# Side-chain changes in a minibinder against a Rhodoblastus glycosyl transferase

The target was a family 2 glycosyl transferase from Rhodoblastus, possibly a single domain of it.

Target sequence: MRPPMSSMLCAIVKNEAPYLVEWVAWHRMVGFDLIAIYDNDSTDQTPDLLARMRRIGLIDAHIPWPSVAASPQLLAYGDAVRGCPTDWLMFLDADEFLMLKTTRRVNDFIASFPADVACIGVNWRLFGSSGETVFSPRPVMERFSRAASAQSPINRHVKSLFRPRAVAEVHMHAPTLASGRAVLANGAPLEMEPHGLATHVDWSVAQVNHYFCKSLEEYQVKRARGDVHRGADDPAKYDKYTQDLFAHHDLNDEPDDSAAPWLPDLGPICADLRRRLGLTGAAPESNPE

Starting binder: DEEEDRRIFEEFLRLYRSGQWEELQELVEKNGWATFAFIRAVQAAEDEGDEDEEAIWRYLRRQ

The two are predicted to dock like this:
Amino acid sequence: MRPPMSSMLCAIVKNEAPYLVEWVAWHRMVGFDLIAIYDNDSTDQTPDLLARMRRIGLIDAHIPWPSVAASPQLLAYGDAVRGCPTDWLMFLDADEFLMLKTTRRVNDFIASFPADVACIGVNWRLFGSSGETVFSPRPVMERFSRAASAQSPINRHVKSLFRPRAVAEVHMHAPTLASGRAVLANGAPLEMEPHGLATHVDWSVAQVNHYFCKSLEEYQVKRARGDVHRGADDPAKYDKYTQDLFAHHDLNDEPDDSAAPWLPDLGPICADLRRRLGLTGAAPESNPE
Amino acid sequence: DEEEDRRIFEEFLRLYRSGQWEELQELVEKNGWATFAFIRAVQAAEDEGDEDEEAIWRYLRRQ
């Protein structure tokens, strides 16, 4: 009898080639049993990189996901819930990193909850640019070490680890449940307000480090890519990532060194993986689109 | 119904190979299938060097 596969991490990505080695390496260190990545019409090296990652067993599925008139991200989430072979599923964007503080591995984190828990909401911690204006090839988690304060309402957003078989309706931040309870990472009841906002923020057990801005240069590349929640023929696809949105998210109130203990291990792992993937390393490929 | 599932799988594979992604997504949603499960089966067959329809079907049925 094979051990059961407990957890899958799923992402939908567009033009994330510079960041995927770090993101996947980190979440393998966190211990997800499966990693599946939907590719939303990427025009950079993302499809080739994902194919290479799949071939060496670094990710378990690479799913082409072209844009249609509807929301490609929500549709991908629904598809993943329907097809998920594991007991637990998490959606994270390529700029979101699960940080466990009281356990070292995601399956130990899951096991710490009572059996009737079907959704674990993990609050964002939003990281600003740390004043970086240009790209550097160092890890995202090394470059950006300043975060928004606990009082910032944006940190009330959660990303959820949940039982796909308990889902009534998919959502970007927390599903609605047909069965079981929803909790925050500290075990308190998860109470949601509109627009994916939990009523409380708690980072004592876990947090999702959210590197929305990165450097200014990197943000400008994201602007050119457009909103992954909108299909290619949606006229609003390119309206989301303004300079005002950068300024609103460039919150550098407090140091956060949650990633620092892991960087000595992460760096060499990423370097080894880049060699095995045949990468020359270095700067993100600029996509002039 | 295994016969109906096989017909859905054959249509899925035809749409996949012709790149008809919108029709493929509609097919899987209508029938309660997932693109994830099918693509994983295709890729598992590719890993074994065995890309024929029967191999993909076997991997899909294992899921």
């Amino acid at each position: 009898m094979r051990p059961p596969m407990s957890s899958m991490l799923c992402a939908i990505v567009k033009n994330e080639a510079p960041y995927l080695v770090e993101w996947v390496a980190w979440h393998r260190m966190v211990g997800f049993d499966l990693i599946a990545i939907y590719d939303n019409d990427s025009t950079d090296q993302t499809p080739d990189l994902l194919a290479r990652m799949r071939r060496i067993g670094l990710i378990d599925a690479h799913i082409p996901w072209p844009s249609v008139a509807a929301s490609p991200q929500l549709l991908a989430y629904g598809d993943a819930v329907r097809g998920c072979p594991t007991d637990w599923l998490m959606f994270l964007d390529a700029d979101e990193f699960l940080m466990l503080k009281t356990t070292r591995r995601v399956n130990d984190f899951i096991a710490s909850f009572p059996a009737d828990v079907a959704c674990i909401g993990v609050n964002w911690r939003l990281f600003g640019s740390s004043g970086e204006t240009v790209f550097s090839p160092r890890p995202v988690m090394e470059r950006f070490s300043r975060a928004a304060s606990a009082q910032s309402p944006i940190n009330r957003h959660v990303k959820s680890l949940f039982r796909p078989r308990a889902v009534a309706e998919v959502h970007m931040h927390a599903p609605t449940l047909a069965s079981g309870r929803a909790v925050l990472a500290n075990g308190a009841p998860l109470e949601m307000e509109p627009h994916g906002l939990a009523t409380h923020v708690d980072w004592s057990v876990a947090q999702v480090n959210h590197y929305f801005c990165k450097s200014l240069e990197e943000y400008q590349v994201k602007r050119a890519r457009g909103d992954v929640h909108r299909g290619a023929d949606d006229p609003a696809k390119y309206d989301k990532y303004t300079q005002d949105l950068f300024a609103h998210h460039d919150l550098n109130d407090e140091p956060d060194d949650s990633a620092a203990p892991w960087l000595p291990d992460l760096g060499p792992i990423c370097a080894d993986l880049r060699r095995r993937l045949g990468l020359t390393g270095a700067a993100p490929e600029s996509n002039p689109e | 119904d295994e016969e109906e599932d096989r017909r859905i799988f054959e249509e899925f594979l035809r749409l996949y190979r012709s790149g008809q992604w919108e029709e493929l997504q509609e097919l899987v949603e209508k029938n309660g299938w997932a693109t994830f499960a099918f693509i994983r089966a295709v890729q598992a067959a590719e890993d074994e060097g065995d890309e024929d329809e029967e191999a993909i079907w076997r991997y899909l049925r294992r899921q």

All structures and binding effects reported here were predicted by computation rather than measured.

## Contacts with target R82, P64 and P66

Round 1 changed the binder from A to V at position 34. Judged against the running best, still the starting design, the predicted hold was neither firmer nor looser, and the change was dropped. In this loop, A34 had rested against target R82, and valine also reached target D79. Binder E22 and Q25 gained contact with target P66, but hydrogen bonds from binder W33 to target R82 and from the binder's T35 side chain to target D79 disappeared. Gains and losses may have cancelled.

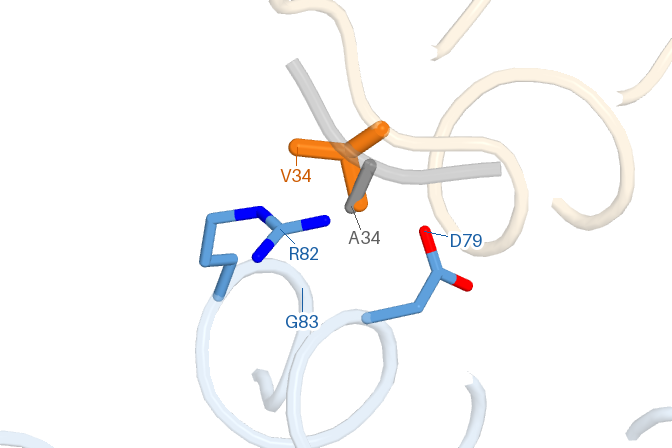
A to V at position 34, with the old side chain in gray, the new one in orange, and target D79, R82 and G83 in blue. These views use one predicted model apiece and draw its polar contacts as dashes; the description keeps to bonds found in a majority of the models.

With W to F at position 21, the round 2 binder likely ranked alongside the running best, which stayed in place. Both rings, on helix 2, lay against target P64 and P66, suggesting that a smaller aromatic could cover these prolines. Binder E22 gained contact with target P66, while the T35 side chain again lost its bond to target D79.

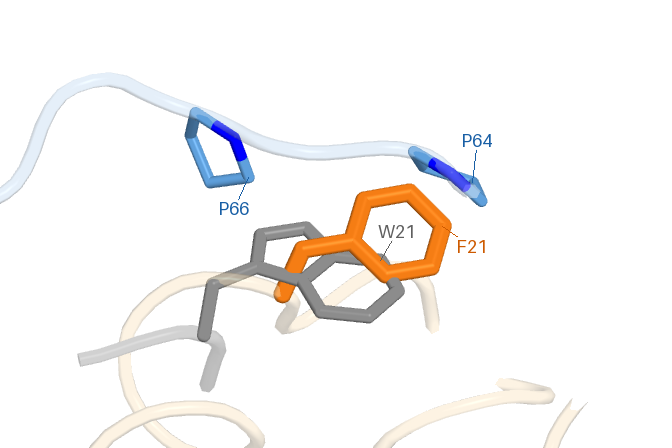
W to F at position 21, with target P64 and P66.

## Helices 2 and 3 and the loop between them

Round 3 combined V to W at position 28 with Q to A at position 43. The complex was predicted to be far less stable, and neither change was kept. On helix 2, tryptophan only grazed target W65, D79 and R82, as valine had grazed D79. On helix 3, Q43 had hydrogen-bonded to target R54 and the H62 backbone, whereas alanine merely rested against R54. The bonds lost in round 1 also disappeared. Lost polar contacts or added bulk could have been responsible.

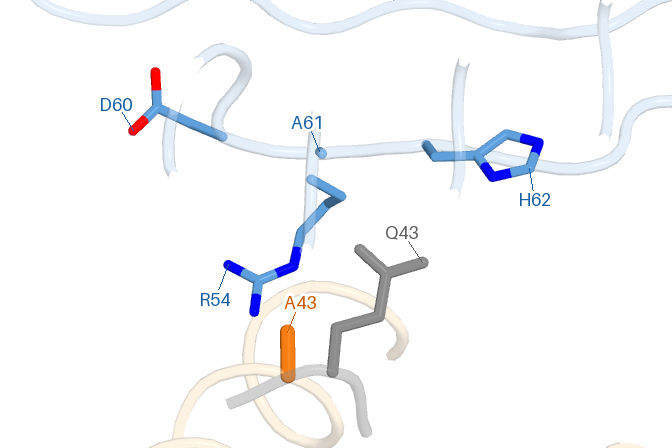
Q to A at position 43, with target R54, D60, A61 and H62.

Introduced in round 4, D to F at position 47 severely compromised predicted affinity and was discarded. Binder D47, on helix 3, had formed a salt bridge with target R54. The variant could not be placed reliably on the target, plausibly because an uncharged ring cannot replace that pairing.

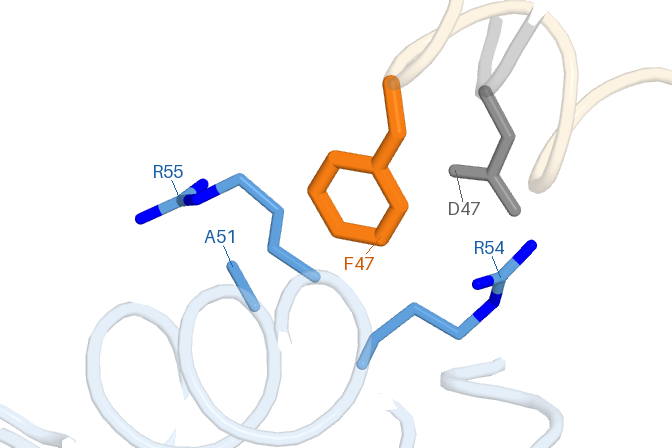
D to F at position 47, laid onto the earlier pose, with target A51, R54 and R55.

The round 5 variant, F to P at position 36, showed far poorer predicted binding and was set aside. Early in helix 3, F36 had nestled among target M8, A36, I63, G83 and P85, with its backbone hydrogen-bonded to target D79. Proline yielded no dependable binding mode. It offers less nonpolar surface and lacks a backbone NH, so it probably compromised both roles.

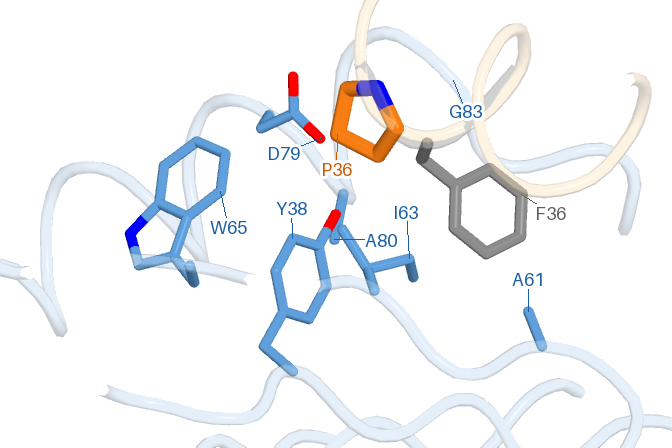
F to P at position 36, laid onto the earlier pose, with nearby target residues including I63, D79 and G83.

Round 6 paired Q to W at position 25 with Q to L at position 43. The modelled hold was much looser than that of the running best, and both were dropped. On helix 2, tryptophan extended Q25's contact with target W65 to P66 and V68. Leucine lay against target R54 and A61 but lacked glutamine's hydrogen bonds. The extra packing brought no net benefit, although neither change could be blamed individually.

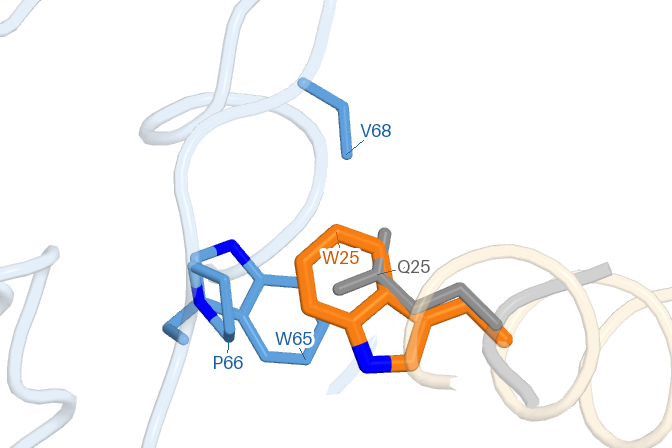
Q to W at position 25, with target W65, P66 and V68.

With Q to E at position 25 and W to F at position 33, the round 7 binder likely ranked level with the running best, which was retained. Glutamate left target W65 and only brushed S67, and the binder's T35 side chain lost its bond to target D79. In the loop, F33 kept the hydrogen bond to target R82, consistent with that bond using the binder's backbone.

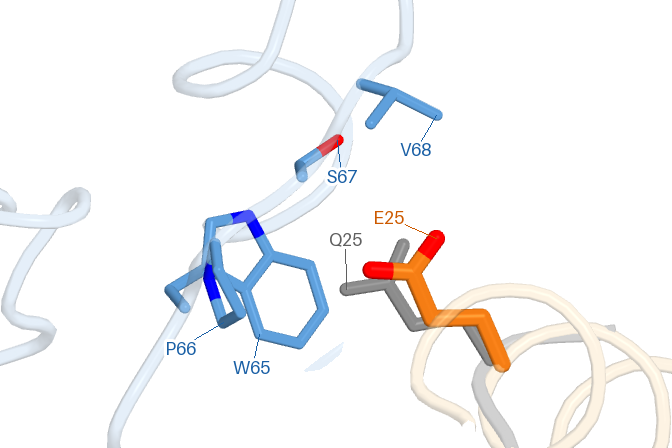
Q to E at position 25, with target W65, P66, S67 and V68.

Once the binder acquired F to D at position 36 in round 8, the complex was expected to be far less stable, and the change was discarded. No reliable placement emerged. Aspartate would have put a charge into the largely nonpolar pocket that F36 had filled, close to the like-charged target D79.

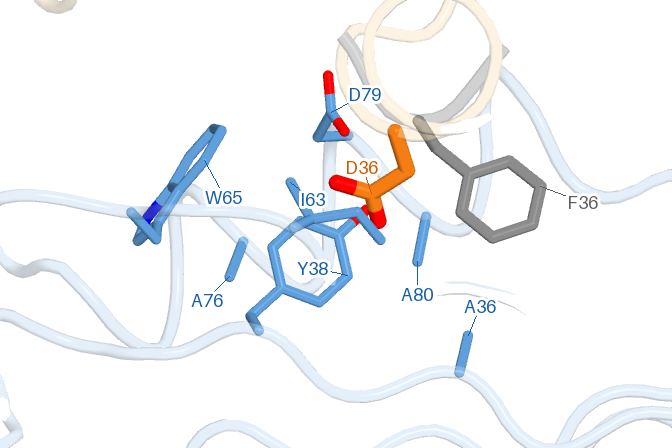
F to D at position 36, laid onto the earlier pose, with nearby target residues including Y38, I63 and D79.

Introduced together in round 9, Q to R at position 43 and D to E at position 47 sharply reduced predicted affinity, and neither was kept. Both original residues had engaged target R54, and the variant's position on the target was uncertain. Arginine may have repelled R54, or the longer acid may have fitted the salt bridge poorly.

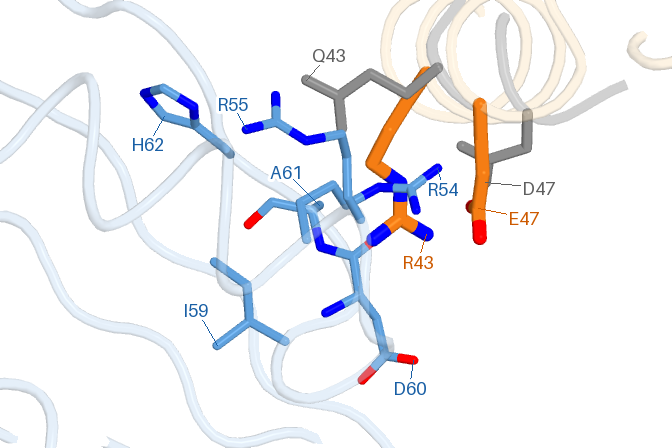
Q to R at position 43 and D to E at position 47, laid onto the earlier pose, with nearby target residues including R54, R55 and H62.

## The target's I63 pocket and R54 edge

The round 10 variant, F to I at position 36, showed better predicted binding and became the running best. Isoleucine kept contact with target M8, I63 and G83 and retained the backbone bond to D79. It gave up target A36 and P85 but lay against D79. A compact, branched hydrophobe may have fitted the pocket more comfortably than the ring.

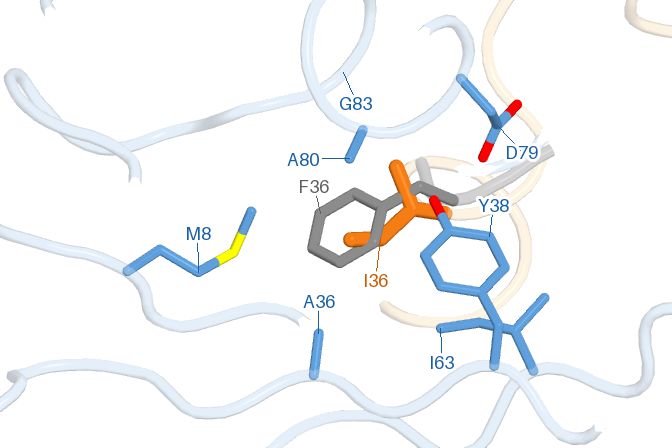
F to I at position 36, with target M8, A36, Y38, I63, D79, A80 and G83.

Round 11 changed Q to F at position 43. Against the new running best, the predicted hold was far looser, and the change was not adopted. Q43 had rested on target R54 and bonded to the H62 backbone. Phenylalanine could not make that bond, but with no trustworthy model of the complex, the cause remained unclear.

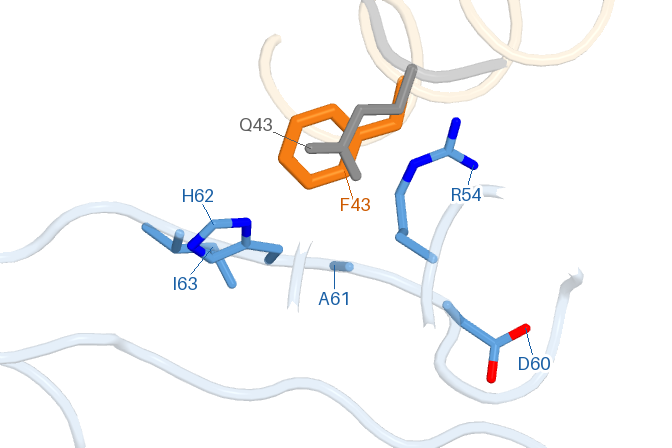
Q to F at position 43, laid onto the earlier pose, with target R54, D60, A61, H62 and I63.

With I to L at position 36 and Q to F at position 43, the round 12 binder likely ranked far below the running best and was dropped. It moved to another surface, where L36 met target G131 and F43 met target Y219, R223, Q243 and F246. Binder W33 lost its bond to target R82, and binder R40 left target A61. Because F43 alone had already been costly, this said little about leucine.

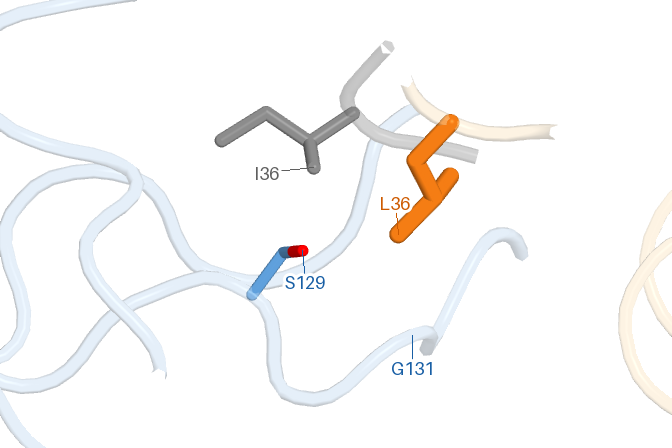
I to L at position 36, with the old binder laid onto the new pose near target S129 and G131.

Round 13 combined W to M at position 33 with Q to W at position 43. The complex was computed to be much less stable, and both were discarded. No convincing arrangement was found to replace W33's bond to target R82 and Q43's contacts with target R54 and H62. Methionine could in principle keep a backbone bond, making position 43 the likelier, though unproven, cause.

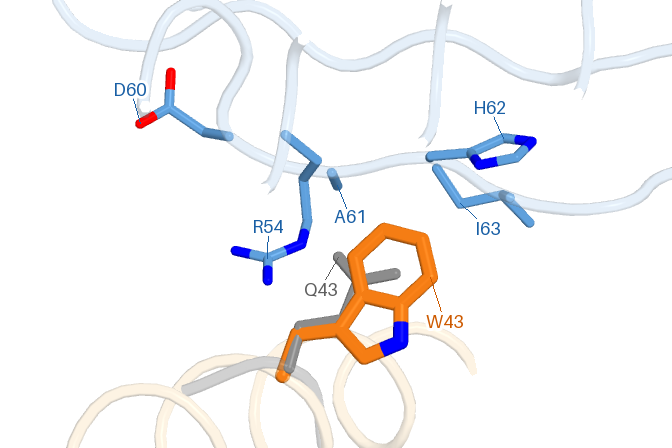
Q to W at position 43, laid onto the earlier pose, with target R54, D60, A61, H62 and I63.

Introduced in round 14, Q to E at position 25 and D to Q at position 47 lowered predicted affinity and were not kept. E25 made no lasting contact in place of Q25's with target W65. Q47 only skimmed target R54 and R55, although binder Q43 gained a backbone bond to R54. Since E25 had been tolerated in round 7, the missing salt bridge was the more probable cause.

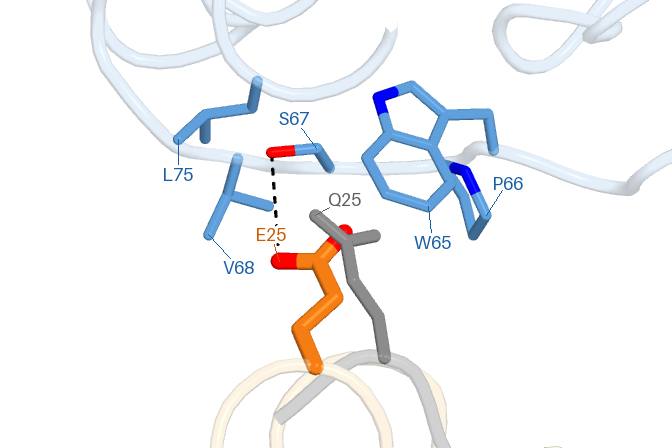
Q to E at position 25, with target W65, P66, S67, V68 and L75.

The round 15 variant, I to R at position 36, showed far poorer predicted binding and was set aside. It had no reliable position on the target. A long, charged side chain presumably could not replace isoleucine between target M8 and I63, even with the acidic D79 nearby.

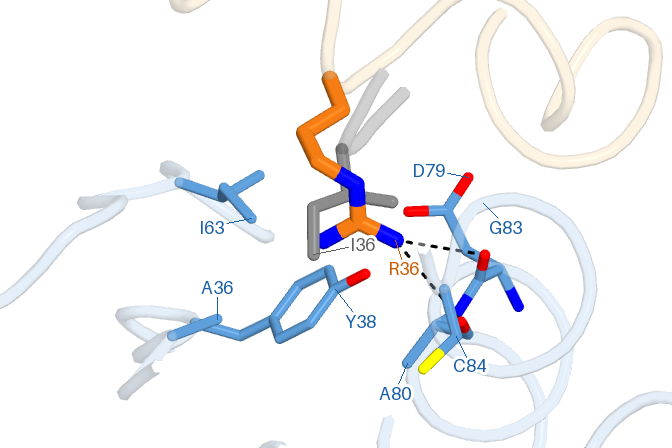
I to R at position 36, laid onto the earlier pose, with nearby target residues including Y38, I63, D79 and G83.

## The target's prolines, D79 and H62

Round 16 paired W to Y at position 21 with E to D at position 51. The predicted hold was firmer, and this variant became the running best. Tyrosine covered target P64 and P66 as tryptophan had, and binder Q25 gained contact with target V68. Neither acid at loop position 51 engaged the target consistently. These contacts did not clearly explain the gain or assign it to either change.

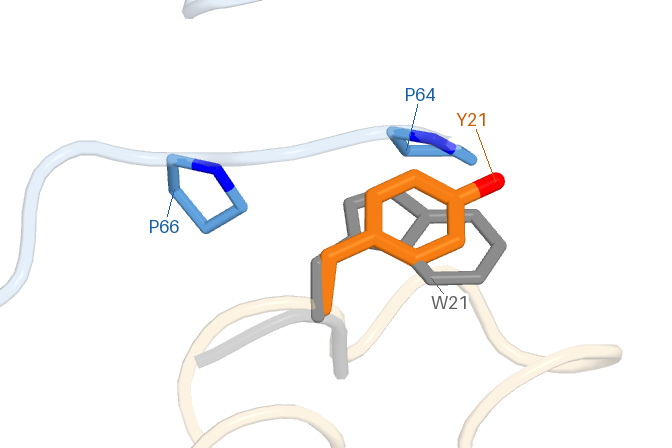
W to Y at position 21, with target P64 and P66.

With A to S at position 34 and Q to F at position 43, the round 17 binder likely ranked above the running best, and both changes were kept. Serine stayed against target R82 and added a hydrogen bond to the target's D79 backbone, while the binder's T35 side chain lost its bond to D79. F43 traded glutamine's hydrogen bonds for packing against target R54, A61 and H62. Binder Y16 reached target P64, and binder I36 reached target A36 and Y38. Given rounds 11 and 12, F43 apparently depended on its context: S34, the round 16 changes or both may have steadied the binder enough to seat the ring.

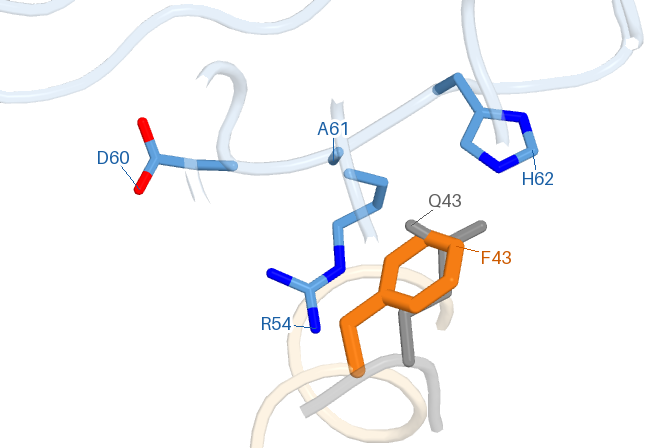
Q to F at position 43, with target R54, D60, A61 and H62.

## The resulting interface

The round 17 design was the best overall, with a confidently modelled interface and far better predicted binding than the start. It carried Y21, S34, I36, F43 and D51.

Final binder: DEEEDRRIFEEFLRLYRSGQYEELQELVEKNGWSTIAFIRAVFAAEDEGDDDEEAIWRYLRRQ

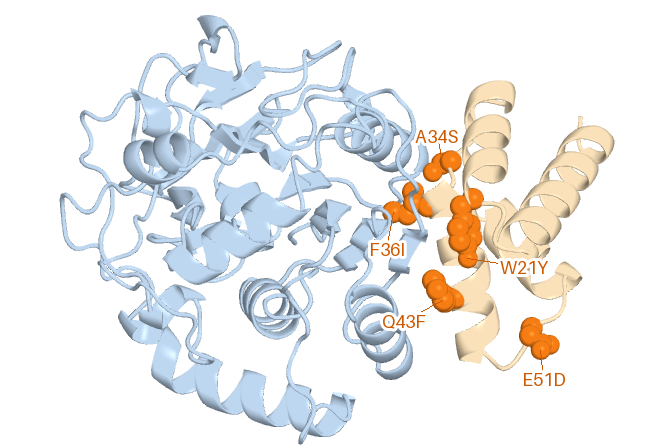
The whole final complex, with the target in pale blue, the binder in pale orange and side chains that differ from the start as orange spheres.

The predictions favored a hydrophobe at binder position 36, preferably isoleucine, in the pocket around target M8 and I63. Proline and charged residues there were strongly disfavored. They also favored aspartate at 47 for the salt bridge with target R54, and an aromatic at 21 over target P64 and P66. Backbone bonds from binder positions 33, 35 and 36 to target R82 and D79 persisted in the best design, joined by a bond from serine at 34, while binder T35 and I39 covered target I63.

Position 43 called for the most caution. Glutamine suited the earlier designs, phenylalanine was favored only alongside Y21, S34 and D51, and every variant with A, L, R or W there fared far worse, though each carried a second change. Positions 25 and 33 tolerated E and F together, but the predictions gave no support for adding tryptophan at 25 or 28.